The target, a TfoX N-terminal domain-containing protein from Bacillaceae (possibly one domain of it): MEGTIERFESLRTELINHYEATKGSIFGHKGLKVQGKVFVFYNEPNIVVKLKSDDVVRALKLNGAKNFDPMGGKPMREWVEIPYGDHQQWFEYSLKGMAYVKSLLKK

The starting binder, a nanobody (VHH): QVQLVETGGGLVQAGGSLRLSCAASGSTSSIAMLGWFRQAPGKEREFVATISVSDGTTYYADSVKGRFTISRDNGKNMVYLQMHSLKPEDTAIYYCAALVPSPYRGRGMNEYWGQGTQVTVSS

Folding the sequences together gives this model.
Amino acid sequence: MEGTIERFESLRTELINHYEATKGSIFGHKGLKVQGKVFVFYNEPNIVVKLKSDDVVRALKLNGAKNFDPMGGKPMREWVEIPYGDHQQWFEYSLKGMAYVKSLLKK
Amino acid sequence: QVQLVETGGGLVQAGGSLRLSCAASGSTSSIAMLGWFRQAPGKEREFVATISVSDGTTYYADSVKGRFTISRDNGKNMVYLQMHSLKPEDTAIYYCAALVPSPYRGRGMNEYWGQGTQVTVSS
Repeated sequence: MEGTIERFESLRTELINHYEATKGSIFGHKGLKVQGKVFVFYNEPNIVVKLKSDDVVRALKLNGAKNFDPMGGKPMREWVEIPYGDHQQWFEYSLKGMAYVKSLLKK
Repeated sequence: QVQLVETGGGLVQAGGSLRLSCAASGSTSSIAMLGWFRQAPGKEREFVATISVSDGTTYYADSVKGRFTISRDNGKNMVYLQMHSLKPEDTAIYYCAALVPSPYRGRGMNEYWGQGTQVTVSS
């Protein structure tokens, strides 16, 4: 039976093996990096992904999605927390996040 | 800018206890999480424990669960790591760390690190 962490680990394996991602973490949360920068991490039972503004707008239309709010009252504009209920969308948004974060780094 | 200074490291026998302290200064109202990480010689720095500033939720690496306790003092910008039942495998430089979300577009979350304090557990 596949659980929430298992879904994330499957996504993680695919992005590492077949795309530009590498293993990563941020502050103890399992995640993925592109060119040394975190673009997605697991915040049980959800993922948190960094997205450009038009992708943020689309992601926030997913049921239960919200801006990541680690300060408790000051949501981060470019980080979207996507719940397990939308897990079929996790891979697509992780790819969008990888592309966005890569675009912010100097080539 | 956040500055972090660790104290309390030292030499202790296996089975012993030690308490690490970390003083945070600078833009401390911007800190979302505080934590402890460690790095043993020849190994990558690894997660030990974190605490959320907003709600006090704690997380621990499996290797330290039940032996280490992270806590903080809101009024003094202090974070602590109480270590019990120390093992030689706990020998490492221990780093205090802060996670600070960036309010600016195009920027992510920043990690600030102290200089570290050595913990040596003798057998």

The site comprised the target's I26, F27 and G28, a largely hydrophobic group of F41, F68, P70, M71, M76 and W79, and the charged K50 and E78. The nanobody met it with all three CDRs and part of its framework. Numbering is sequential along each chain and follows no antibody scheme. All structures and binding effects here were computed, and none is an experimental result.

The first step tried T50L in the binder's CDR2, and the prediction was sharply reduced binding. T50 had rested against the target's F27, whereas the leucine variant could not be placed reliably. Leucine may have been too large for the space, or a poor replacement for threonine's branched, polar side chain.

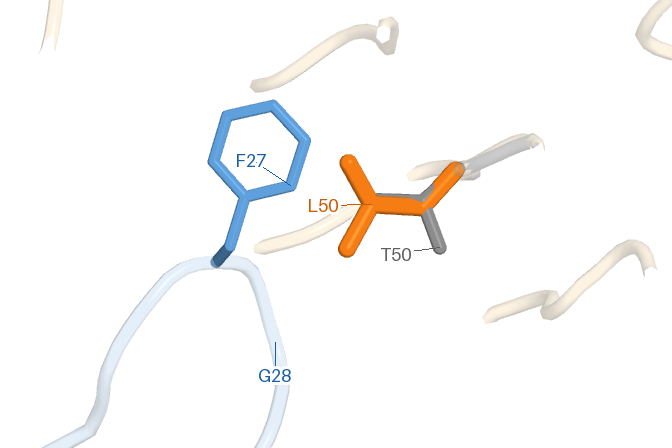
T50L laid onto the parent's pose near target F27 and G28, with the old side chain gray, the new one orange and target residues blue. Here and below, any dashes link polar atoms that lie close in one sampled model; some don't hold up in repeat predictions, and the text doesn't count them.

The M109L variant's predicted grip on the target was tighter than before. In CDR3, methionine had touched the target's I26, F41, F68, M76 and W79. Leucine kept all but W79, and a backbone hydrogen bond between binder G106 and target E78 also disappeared. These losses did not explain the gain, though a less flexible hydrophobic side chain may have cost less to fix in place. This variant became the parent, the running best on which the next step was built.

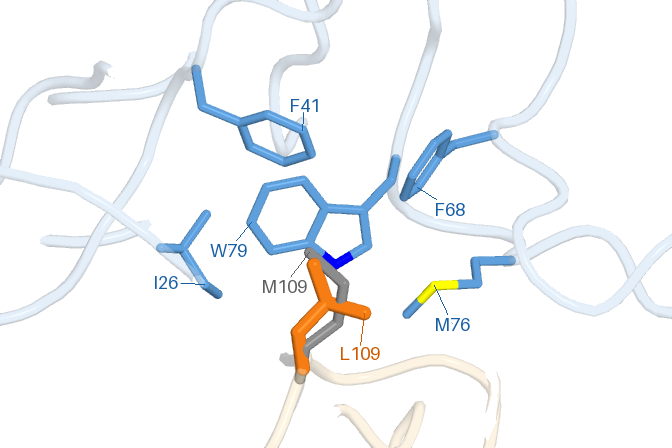
M109L among target I26, F41, F68, M76 and W79.

A97L on the binder sent modelled binding far below the parent's. The CDR3 alanine had set its methyl group against the target's F27, and with leucine no dependable complex emerged. The extra carbons probably took space that the ring needed.

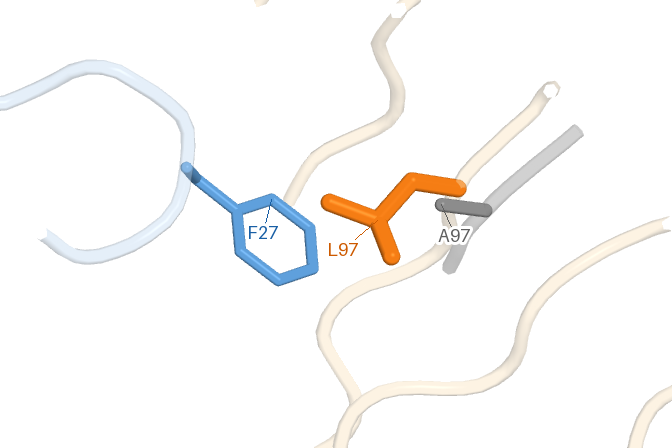
A97L beside target F27.

The next step looked at M33I in CDR1, which was predicted to reduce binding greatly. Methionine had contacted the target's F27 and H29, while isoleucine left the binding arrangement uncertain. Although both are hydrophobic, isoleucine is shorter and branches near the backbone, so it may not have followed the same surface.

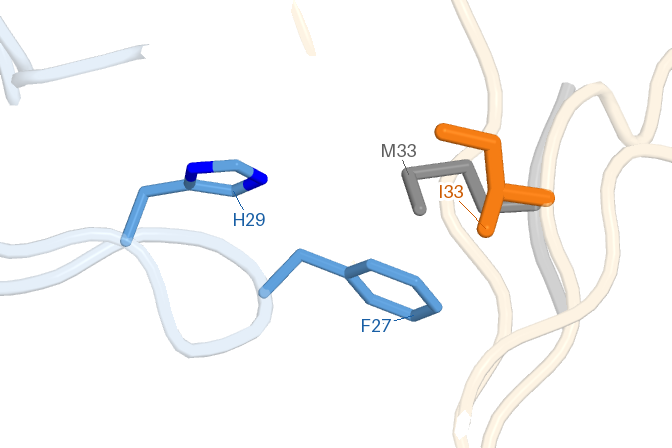
M33I with target F27 and H29.

The G35R variant's computed grip was far looser than the parent's. This CDR1 glycine had only grazed the target's F27, and the arginine variant had no trustworthy placement. A long, charged side chain would plausibly have been hard to bury beside that ring.

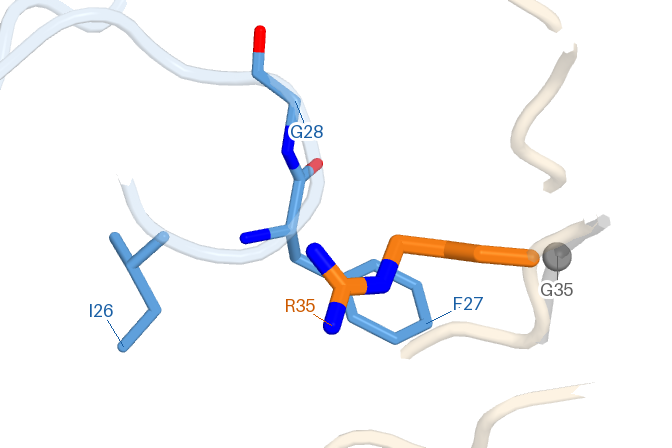
G35R laid onto the parent's pose, with target I26, F27 and G28.

L99M in the binder's CDR3 brought predicted binding down relative to the parent. Leucine had lain against both I26 and F27 of the target, but methionine retained only F27. The forked tip of leucine seemed better shaped to cover the two neighbors.

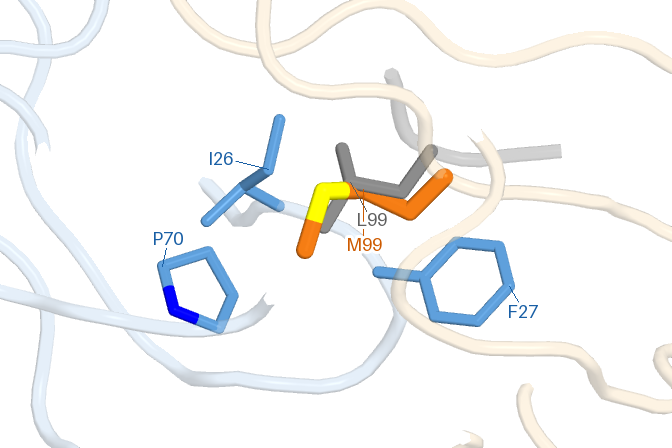
L99M near target I26, F27 and P70.

For G35L on the binder, the prediction was a large reduction in binding. Glycine's faint contact with target F27 gave way to an unresolved complex. Since leucine is uncharged, charge alone was unlikely to explain the earlier result with arginine.

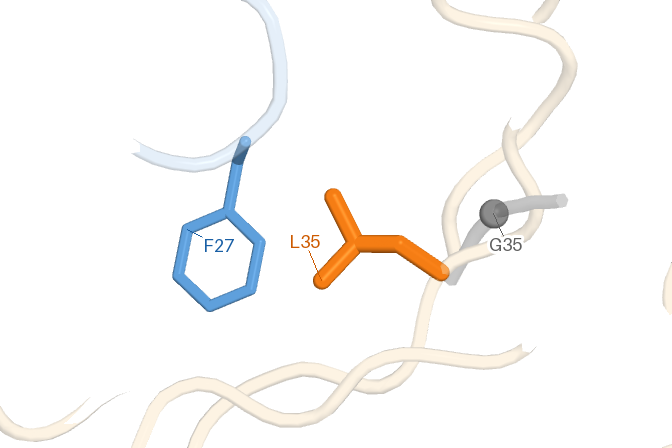
G35L next to target F27.

The G35S variant's hold on the target was also computed to be much looser. Even serine, replacing the glycine at the edge of target F27, left the nanobody without a reliable position. Together, the substitutions suggested that binder position 35 had no room for a side chain, or depended on glycine's backbone freedom.

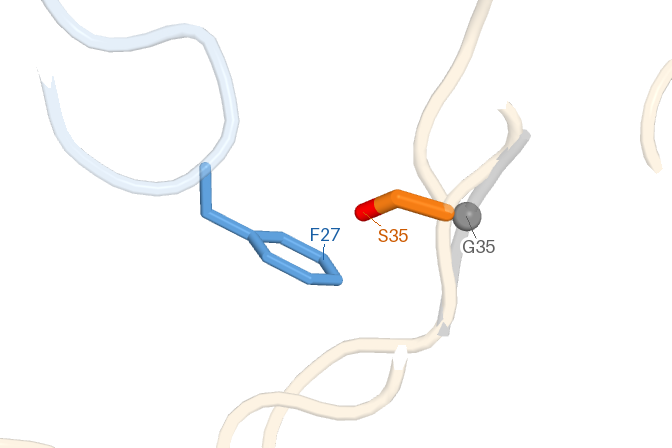
G35S overlaid on the parent's pose beside target F27.

T50P on the binder lowered expected binding steeply. Threonine had leaned on the target's F27, and no convincing complex was found with proline. Proline lacks a backbone NH and may have distorted the strand; like leucine, it also removed threonine's particular shape and hydroxyl.

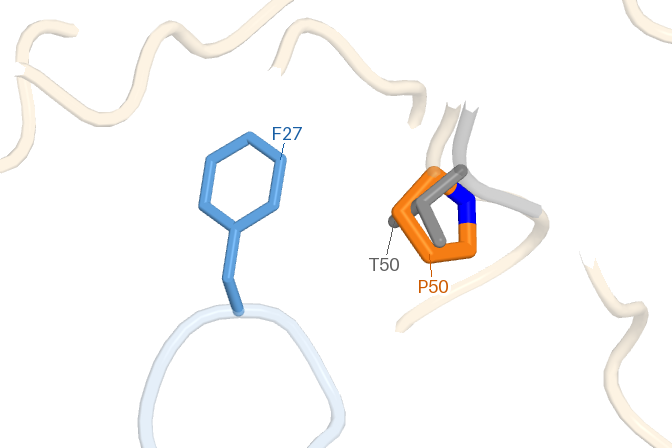
T50P with target F27.

Another step examined A97Y in CDR3, and it was predicted to weaken binding severely. Alanine had fitted against target F27, but the tyrosine variant had no well-defined binding mode. As with leucine at this position, crowding was the likely cause.

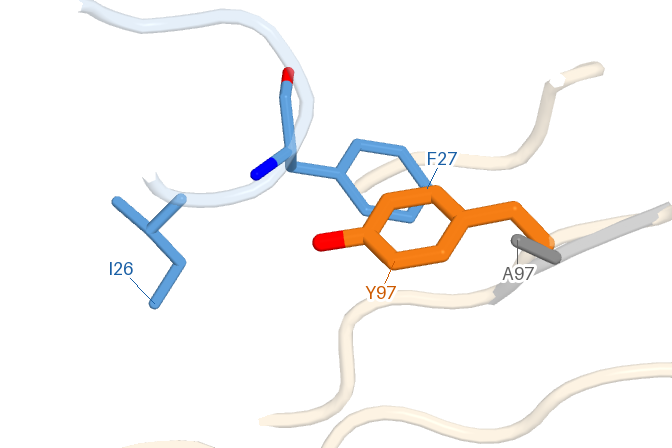
A97Y laid onto the parent's pose, with target I26 and F27.

The S52R variant's modelled grip was tighter than the parent's. The CDR2 serine had made no consistent contact with the target, and arginine just reached the target's P70. Elsewhere, binder L109 picked up target W79, while binder E111 stopped packing against target F27. So light a touch by arginine did not clearly explain the gain, which may have reflected a small shift across the interface. S52R was carried forward with M109L.

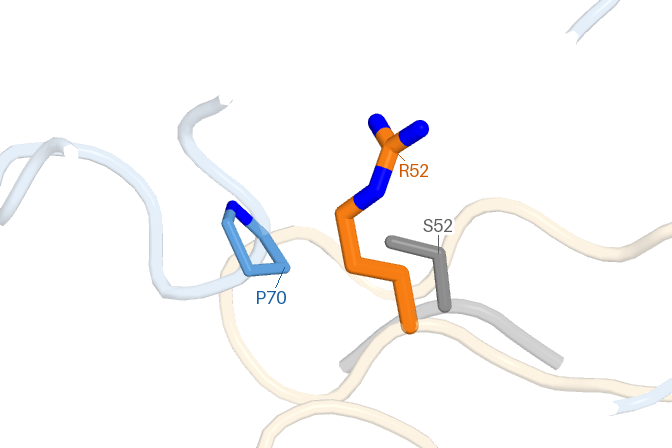
S52R near target P70.

E111D in CDR3 raised predicted binding above the parent's. Glutamate had contacted the target's I26 and hydrogen-bonded to the backbone of its F27. Aspartate kept both interactions and also packed against F27, and binder S54 gained a hydrogen bond to the backbone of target M71. Holding the same carboxylate on a shorter arm may have let the surfaces settle closer. The parent now carried M109L, S52R and E111D.

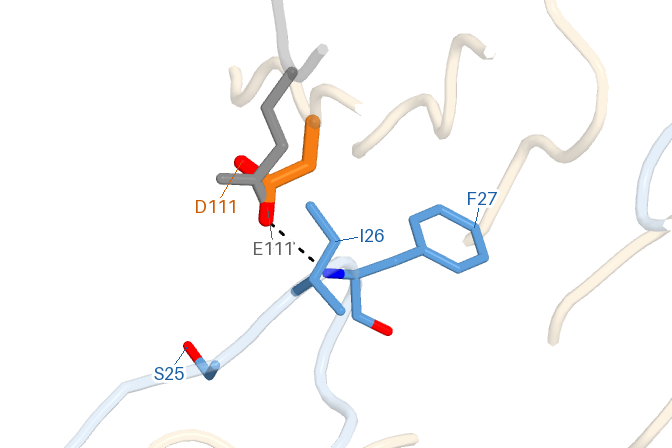
E111D alongside target S25, I26 and F27.

L34T in CDR1 came next, and was predicted to do little to binding. Leucine and threonine alike made only glancing contact with target F27. This side chain usually points into a nanobody's core, which may be why the interface was indifferent. The parent kept L34.

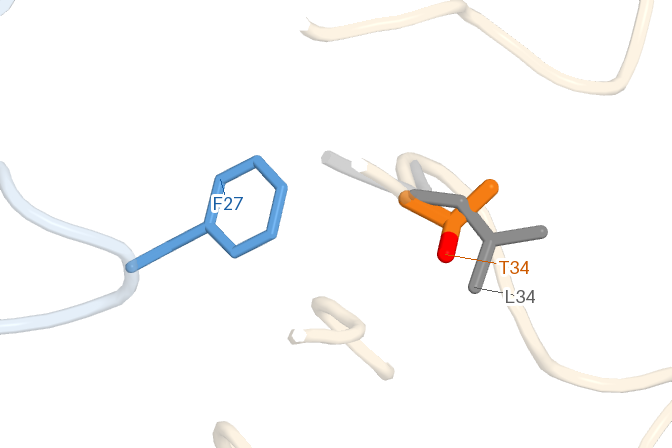
L34T and target F27.

The D111S variant's predicted grip was far looser than before. The binder's aspartate had packed against target I26 and F27 and bonded to the F27 backbone, whereas serine merely brushed F27. Binder S54 lost its hydrogen bond to target M71, and binder F37 and L109 lost target G28 and F68, respectively. New contacts from binder M33 to target H29, and from binder F47 to target F27 and G28, did not compensate. The carboxylate had probably helped set the position of the whole nanobody.

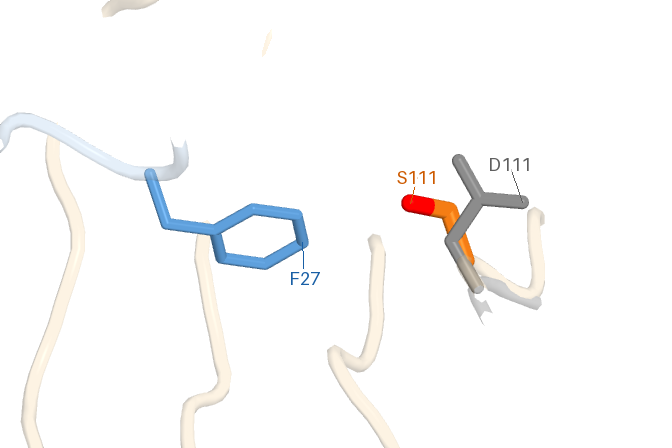
D111S beside target F27, with the parent laid onto the variant's pose.

R107Y in CDR3 left computed binding roughly level with the parent. Arginine had formed backbone hydrogen bonds with the target's K50 and W79. Tyrosine kept the bond to K50, lost that to W79 and lay against target E78, apparently an even trade. The substitution was not retained.

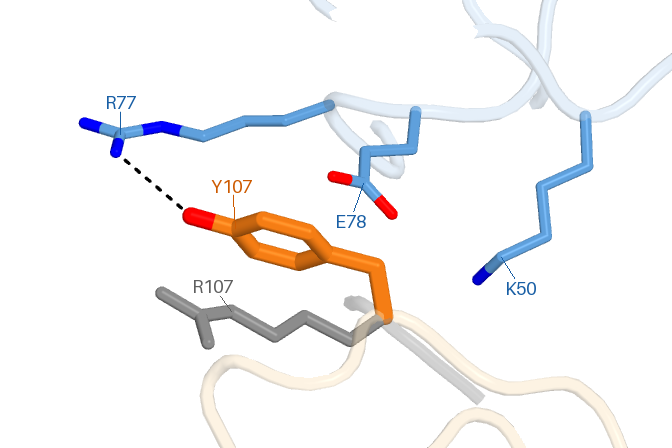
R107Y with target K50, R77 and E78.

With I31G in CDR1, the prediction was greatly reduced binding. Both residues only skimmed the target's M71, so the contacts did not account for the drop. Isoleucine may have supported the loop's shape, which flexible glycine could not do.

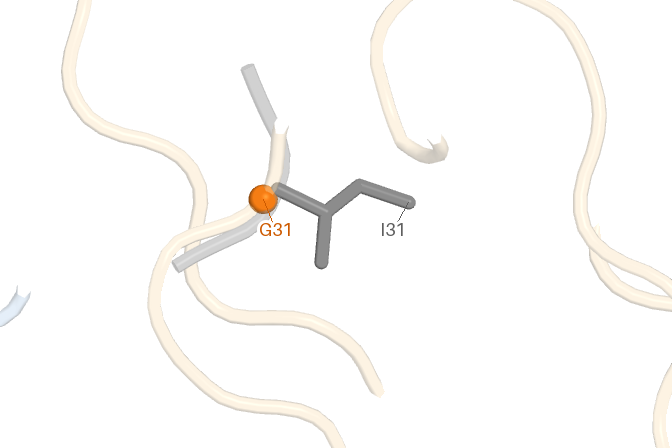
I31G, with no target residue close enough to be drawn.

The L99W variant's expected hold was much looser than the parent's. The binder's leucine had spanned target I26 and F27, and with tryptophan no credible complex was obtained. The indole was probably too bulky. Taken with L99M, this suggested that shape mattered here as well as hydrophobicity.

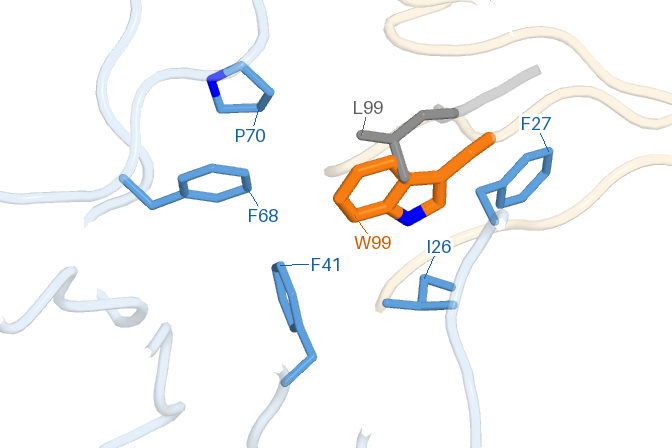
L99W amid target I26, F27, F41, F68 and P70.

The best design overall combined S52R, M109L and E111D. It was predicted to bind far better than the starting nanobody, and its interface was modelled with confidence.

Its sequence: QVQLVETGGGLVQAGGSLRLSCAASGSTSSIAMLGWFRQAPGKEREFVATIRVSDGTTYYADSVKGRFTISRDNGKNMVYLQMHSLKPEDTAIYYCAALVPSPYRGRGLNDYWGQGTQVTVSS

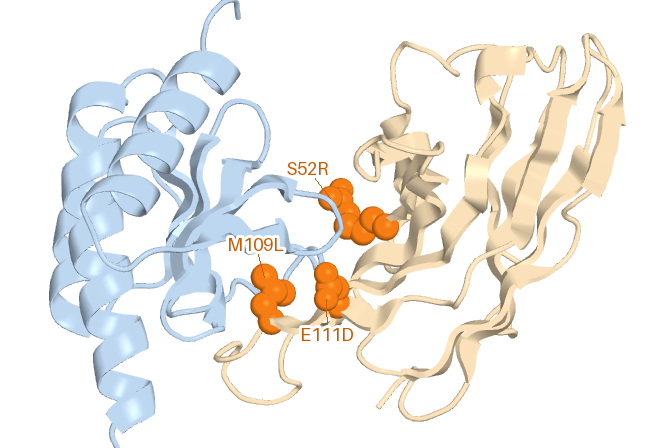
The final complex, with the target pale blue, the binder pale orange and the side chains that differ from the start as orange spheres.

Above all, the predictions favored a close fit around the target's F27, supplied by binder M33, F37, T50, A97, L99, D111 and W113. Among the residues tried, they preferred methionine at binder position 33, threonine at 50, a small alanine at 97, leucine at 99 and glycine at the nearby 35. At 111 they favored a short acidic side chain able to bond to the target's backbone.

Beyond that pocket, they favored leucine at binder position 109, against the target's I26, F41, F68, M76 and W79, and arginine over serine at 52. Binder A32 and P101 together covered target P70, M71 and M76, while binder S54 and R107 added hydrogen bonds involving backbone atoms. Threonine at 34 and tyrosine at 107 were tolerated without benefit. The changes to avoid, by these predictions, were enlarging or reshaping the binder's side chains around target F27, giving position 35 a side chain, removing the carboxylate at 111 and replacing I31 with glycine.